# Substitutions in a minibinder against a SnoaL-like polyketide cyclase

The target is a SnoaL-like polyketide cyclase from Acidobacteriaceae.

Target sequence: MTSSTTQSTQFIEDYLHALSGQPKTDELIAQFVSDPILVEHIRNVEAAFPAYELIAHQLIAEENLVAMRGTFRGVHRGAFAGIEPTRKTVSADLMIFYRLRDGRIAEHWLQMNMGGLMDQLTHGTDLPQDVHLPTQASSLVEAS

Starting binder sequence: MSIFDFFPYFYRDEDNYETIKQILDILIESGVSEKFVRKVARMFKENGFPDDLLEEVLEEFKKQ

This is the structural model for those sequences.
């Protein structure tokens, strides 16, 4: 097989353009993704971060394999990893490998700074504040 | 609960090693060029991957 490296890069660019910042419907996901693990991942992340962005900074491809370095960005509106919605805007750097087959993403591998993401979601009791402030308690904490 | 209780890192030795092994297996299976492997390794280095682990990955790739 000799799928063009340019065609693989273009496919991932089209995929990200179609989904990043948009509601991730089953129909839209199925247009680009056949990997059932990735389908379920997108559904779960969309439920917690509706219309989340996935922004590519670098794509490196050879044949049907594409390595992507990028940034996830979303607003936390649904339960995620045991954390109730915080409504915080969060971001995390990540890298994803995609293997394309039959015009779709057939496999993927993800490396993400989960510690950094979780820190943003749980950091509501520390100093300076993009934190979620309880009405009464935060006023008292601020005075102190 | 301080931000310093959460150690920010993109790669941990154990997690990074397993992820890199999975990626190495995929690269070998796909039959990609060593040049592509070096491009991927550079991308990991720019994201904090240690040089000695990158060299180990490249050496393992060459053995395959």
């Amino acid at each position: 097989m000799t799928s063009s490296t340019t065609q693989s890069t273009q496919f991932i660019e089209d995929y990200l353009h179609a989904l990043s910042g948009q509601p991730k419907t089953d129909e839209l996901i199925a247009q680009f993704v056949s990997d059932p693990i990735l389908v379920e991942h997108i559904r779960n992340v969309e439920a917690a971060f509706p219309a989340y962005e996935l922004i590519a900074h670098q794509l490196i491809a050879e044949e049907n394999l594409v390595a992507m370095r990028g940034t996830f960005r979303g607003v936390h509106r649904g339960a995620f990893a045991g954390i109730e919605p915080t409504r915080k805007t969060v971001s995390a750097d990540l890298m994803i490998f995609y293997r394309l087959r039959d015009g779709r993403i057939a496999e993927h591998w993800l490396q993400m700074n989960m510690g950094g993401l979780m820190d943003q979601l749980t950091h509501g009791t520390d100093l300076p504040q993009d934190v979620h402030l309880p009405t009464q308690a935060s006023s008292l904490v601020e005075a102190s | 609960m301080s931000i310093f209780d959460f150690f920010p890192y993109f790669y941990r030795d154990e997690d990074n090693y397993e992820t890199i092994k999975q990626i190495l297996d995929i690269l070998i299976e796909s039959g990609v060029s060593e040049k592509f492997v070096r491009k991927v390794a550079r991308m990991f280095k720019e994201n904090g991957f240690p040089d000695d682990l990158l060299e180990e990955v490249l050496e393992e790739f060459k053995k395959q």

Every structure and every effect on binding described here is computed rather than measured.

## S to L at position 33

What happens when leucine replaces serine in the loop between the binder's helices? The variant scores below the starting design, which remains the template for further substitutions. Binder S33 hydrogen-bonds to target E62 through both backbone and side chain. Losing its hydroxyl may explain the decline, though the variant cannot be reliably positioned on the target.

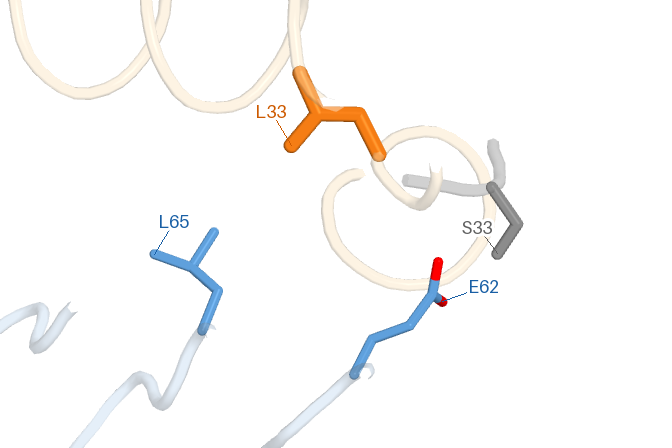
S to L at position 33, overlaid on the template's pose, with the old side chain gray, the new one orange, and target E62 and L65 blue. The close-ups each come from a single predicted structure, whose polar contacts are dashed; the text counts only contacts that most of the models share.

## M to V at position 1, L to R at position 27, E to A at position 46

How does the binder respond to substitutions at its N-terminus and in both helices? The predicted effect is negative. Binder M1 has no stable partner, while L27 and E46 only graze target F97 and Q58, respectively. These marginal contacts do not explain the loss, and the variant's placement is uncertain.

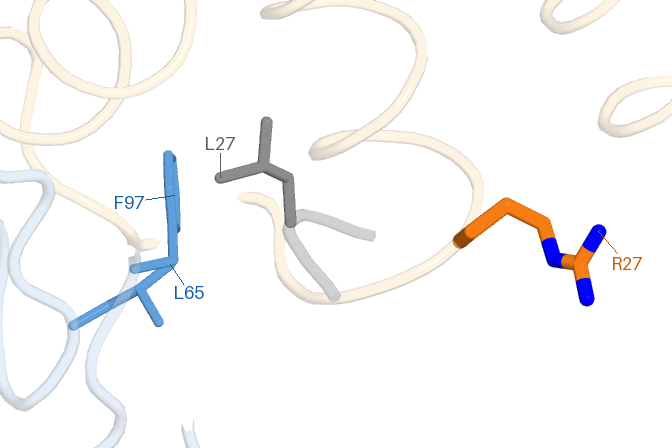
L to R at position 27, overlaid on the template's pose, near target L65 and F97.

## D to Y at position 15, E to L at position 29, F to L at position 36

What follows from replacing two acids and a phenylalanine? The variant comes out far behind in the prediction, with no dependable bound arrangement. In the template, F36 of the second helix rests against target I60, A61, E62 and L65. Leucine may cover this strand surface less well, but the other substitutions could also contribute.

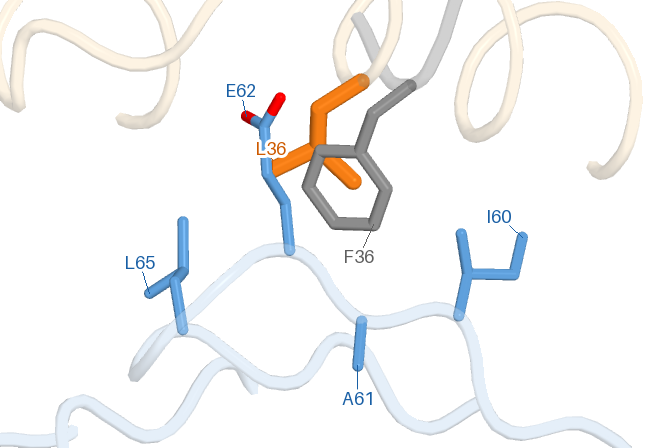
F to L at position 36, beside target I60, A61, E62 and L65.

## I to L at position 26, S to W at position 33, K to R at position 39

How do two conservative substitutions and a loop tryptophan fare? They underperform badly in silico. Binder I26, S33 and K39 originally meet target W109, E62 and I60, respectively. The serine hydroxyl is again missing, but without a trustworthy model its share of the loss is unclear.

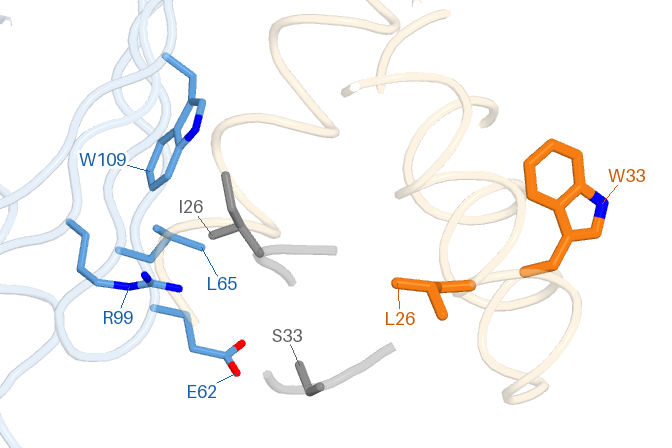
S to W at position 33 and I to L at position 26, overlaid on the template's pose, near target E62 and W109.

## Y to D at position 9, F to W at position 10, M to L at position 43

What if the binder's early loop and second helix change together? The prediction is essentially level, and the template stays. Binder W10 lies against target M112 and N113. Binder L43 keeps methionine's partners, target Q58, I60, R69 and M95, and adds A67, suggesting that this patch accepts another aliphatic side chain.

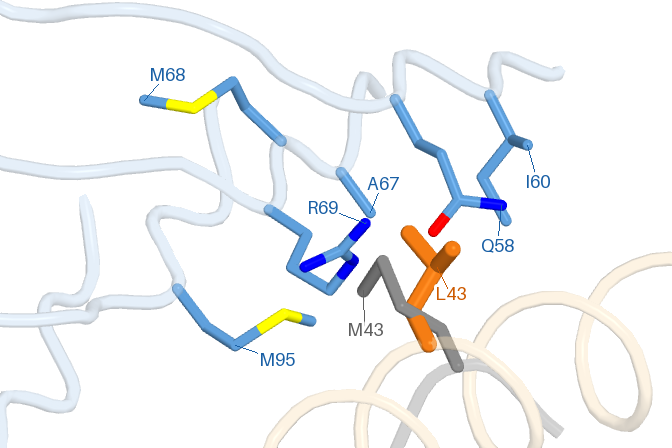
M to L at position 43, among target Q58, I60, A67, R69 and M95.

## Y to F at position 11

Does this binder tyrosine's hydroxyl matter? The variant scores about the same and is not kept. Binder Y11 leans on target Q111, whereas F11 finds no lasting partner, so that contact appears dispensable.

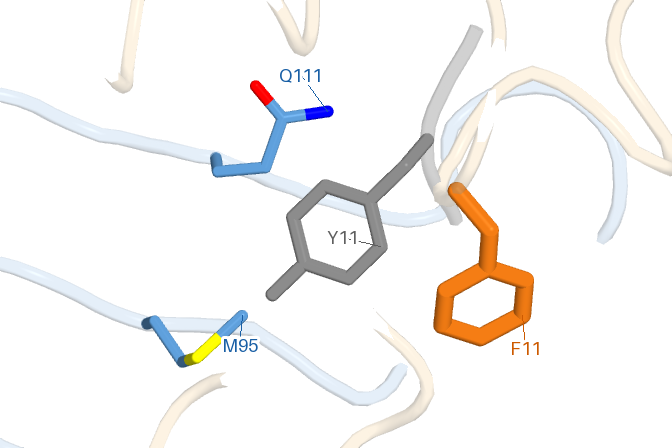
Y to F at position 11, with target M95 and Q111.

## N to L at position 47

What does leucine do in place of asparagine in the second helix? It is predicted to stabilize the complex greatly, and the variant becomes the template. Binder N47 has no consistent contact, but L47 settles against target R69, L94 and M95. As the binder shifts, its M43 also reaches target M68, and its E46 target R69. Leucine probably extends the helix's nonpolar face over a largely hydrophobic patch.

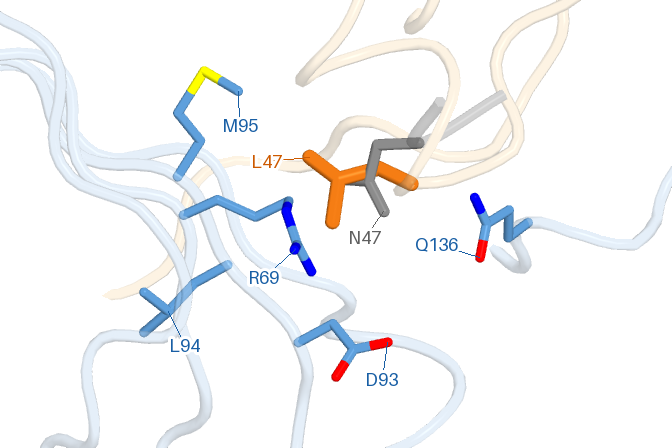
N to L at position 47, facing target R69, D93, L94 and M95.

## I to M at position 3, F to N at position 10, Y to A at position 11

What comes of adding a methionine and removing two loop aromatics? The predicted effect is neutral, leaving the template unchanged. Binder positions 3 and 11 lack stable contacts before and after, and position 10 only brushes the target around N113, so there seems little to lose.

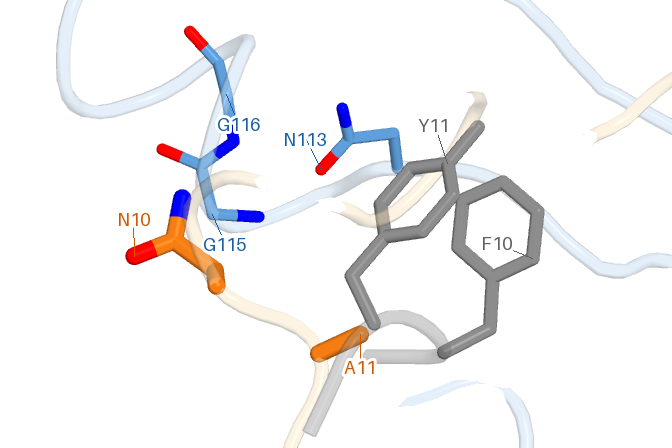
F to N at position 10 and Y to A at position 11, with the old binder overlaid on the new pose, near target N113 and G115.

## F to Y at position 44

What does a hydroxyl on this ring change? The variant outperforms the template in silico and replaces it. Binder Y44 preserves phenylalanine's packing against target M95 and F97 and adds a hydrogen bond to Q111. Tyrosine seems suited to this nonpolar surface with a polar edge.

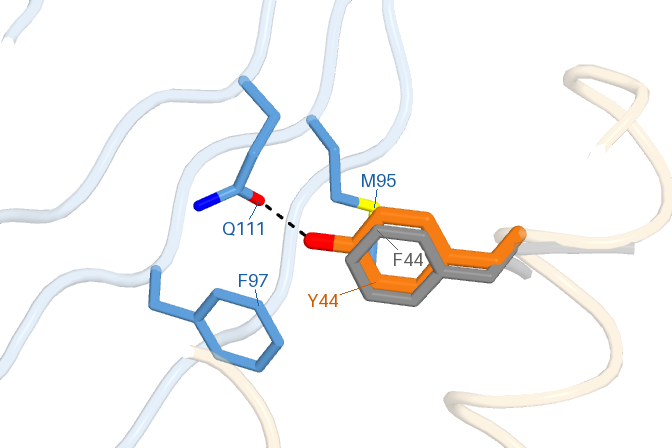
F to Y at position 44, beside target M95, F97 and Q111.

## D to F at position 5, F to V at position 6, S to N at position 30

How do two substitutions near the N-terminus combine with one in the first helix? They come out ahead in the prediction, and all three enter the template. Binder F5 and V6 now lightly touch the target around M112. Binder position 30 trades a hydrogen bond to target R99 for packing against L65 and W109. Binder E29 also meets target W109, though near the like-charged E107. No single substitution can be credited.

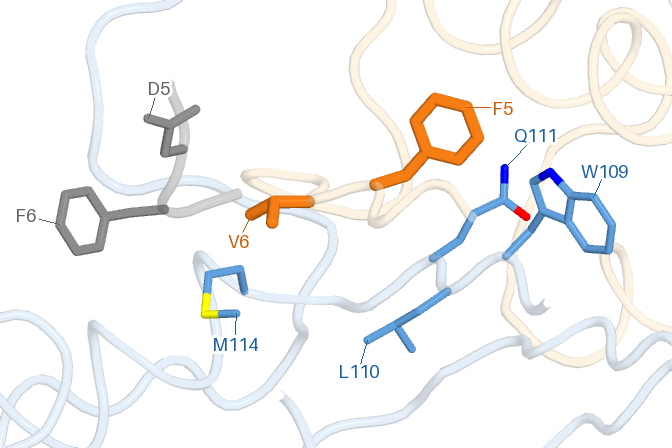
D to F at position 5 and F to V at position 6, with the old binder overlaid on the new pose, near target L110 and Q111.

## F to K at position 36, V to I at position 40, M to W at position 43

What if three residues along the second helix change? The variant scores far below the template. Binder K36 forms a salt bridge with target E62 and a hydrogen bond to the A61 backbone, but loses the ring's contact with L65. Binder I40 gains partners, and W43 adds a hydrogen bond to target Q58. New contacts need not help: lost aromatic packing or added bulk may outweigh them.

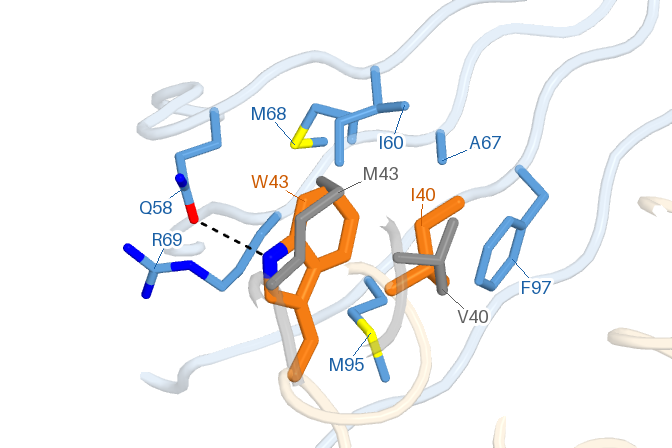
M to W at position 43 and V to I at position 40, among target Q58, I60, M95 and F97.

## I to A at position 23

Does size matter at this first-helix position? The prediction hardly moves, and the template stands. Binder I23 skims target Q111, while A23 meets target F97 in a shifted pose. Gains between binder T19 and target Q111 may offset losses at target W109 and L65.

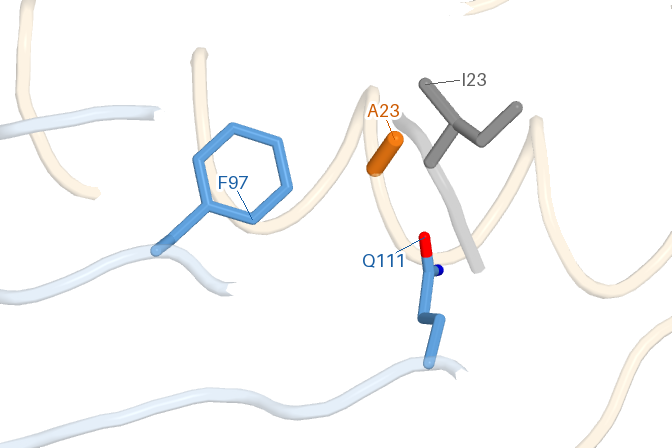
I to A at position 23, near target F97 and Q111.

## V to Y at position 40

How does an aromatic ring compare with valine here? It is predicted to destabilize the complex. Binder V40 touches target F97, whereas Y40 meets A67 instead, and binder E29 and N30 lose their packing against target W109. The larger side chain may push the binder out of its earlier fit.

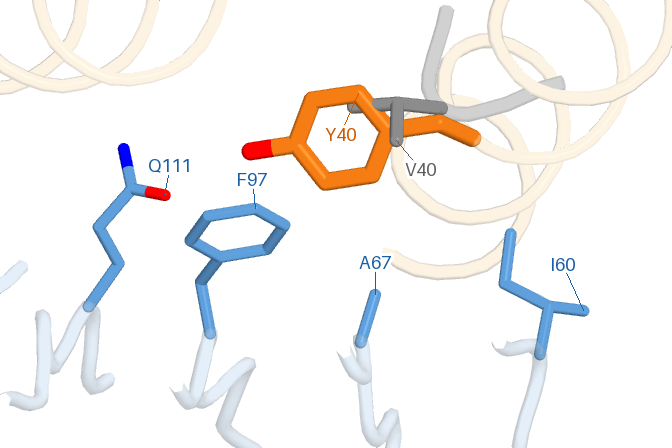
V to Y at position 40, with target I60, A67 and F97.

## F to L at position 10, I to M at position 26, F to T at position 36

What results from replacing two phenylalanines and an isoleucine? The predicted effect is strongly negative. In this template, F10 lies against target D93, L94 and Q111 through N113, and L10 keeps none of these contacts. Binder M26 loses target Q111, and binder T36 engages only target E62. Reduced packing at any of these sites could be responsible.

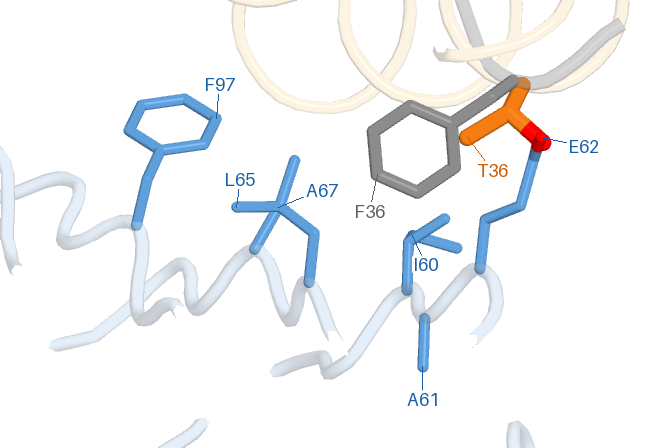
F to T at position 36, beside target I60, A61, E62 and L65.

## V to Y at position 6, I to Y at position 26, N to W at position 30

How does the binder fare with three more aromatics? It underperforms by a wide margin in silico. Binder Y6 has no stable partner, and Y26 keeps target W109 but loses F97 and Q111. Binder W30 gains target F97 and R99 while leaving W109. The first helix may fit poorly with such bulk, though no substitution is isolated.

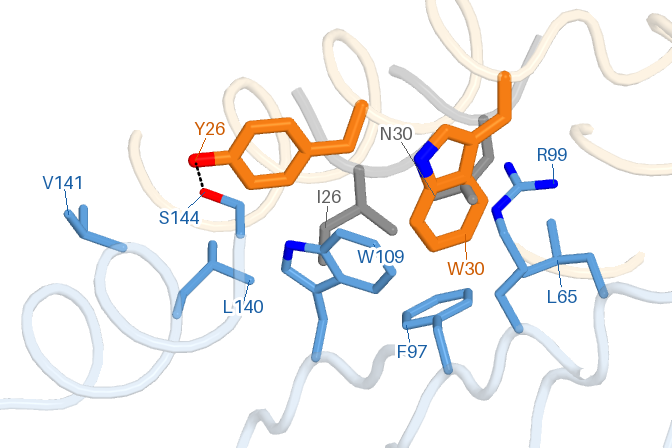
N to W at position 30 and I to Y at position 26, near target L65, F97, R99 and W109.

## Y to F at position 44

What happens when this position returns to phenylalanine? The variant comes out far behind in the prediction. Binder F44 retains target M95 but loses F97 and Q111, including the hydrogen bond, and packing elsewhere loosens at target W109 and D93. Together with the earlier forward substitution, this suggests that the hydroxyl helps hold the binder in place.

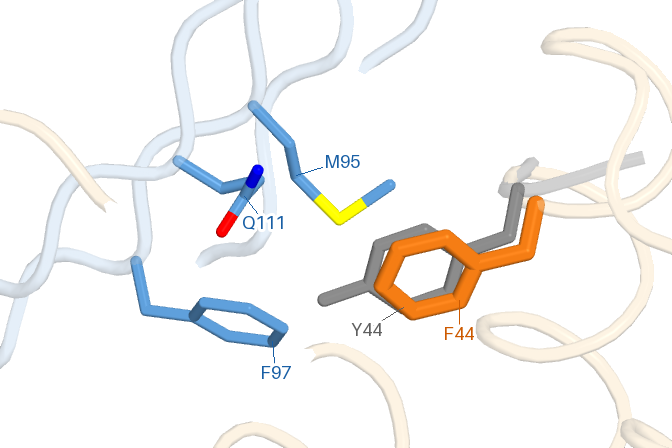
Y to F at position 44, beside target M95, F97 and Q111.

## F to Y at position 5, F to Y at position 7, R to T at position 12

What do three hydroxyl-bearing residues near the N-terminus bring? The variant scores below the template. Binder Y5 and Y7 form backbone hydrogen bonds with target L110 and M112, respectively, while binder position 12 stays unengaged. The added contacts do not account for the decline.

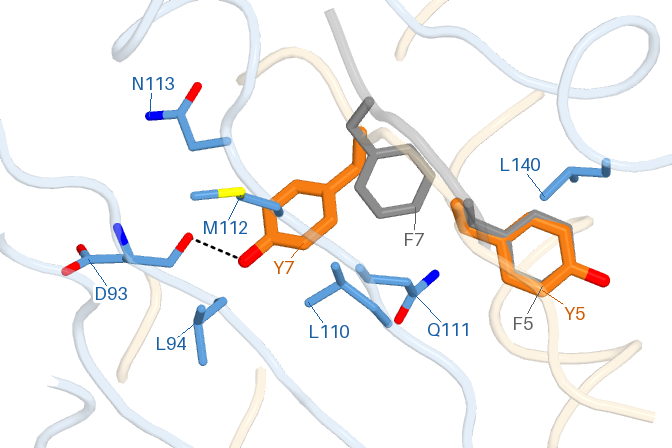
F to Y at positions 5 and 7, near target D93, L110, Q111 and M112.

## What the target asks of a binder

The best design comes out far ahead of the start in the prediction, with a confidently modelled interface. It carries D to F at position 5, F to V at position 6, S to N at position 30, F to Y at position 44 and N to L at position 47.

Final binder sequence: MSIFFVFPYFYRDEDNYETIKQILDILIENGVSEKFVRKVARMYKELGFPDDLLEEVLEEFKKQ

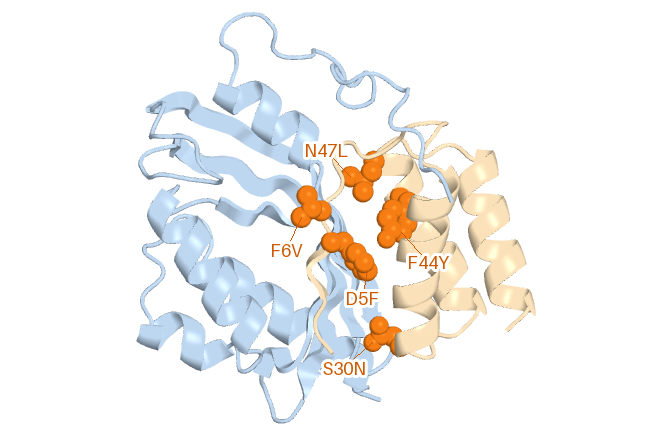
The final complex, with the target pale blue, the binder pale orange, and side chains that differ from the start as orange spheres.

The predictions favor a mostly nonpolar second helix lying across the target's strands. The clearest evidence supports leucine at binder position 47, against target R69 and M95, and tyrosine at position 44, covering target M95 and F97 while hydrogen-bonding to Q111. Single substitutions also favor compact valine over tyrosine at position 40, and serine over leucine at position 33, beside target E62.

Grouped substitutions give less certain guidance. They point to phenylalanine at binder position 36, methionine or leucine at position 43, and isoleucine at position 26, against target F97 and W109. Binder F10 appears replaceable early on but may matter once it lies against the target.

The predictions disfavor removing the hydroxyl at binder position 33 or 44, and every tested combination that replaces F36 or places a large aromatic at position 26, 30, 40 or 43. Extra hydrogen bonds or a salt bridge do not by themselves ensure better predicted binding; the clearest polar gain comes where the existing packing is preserved.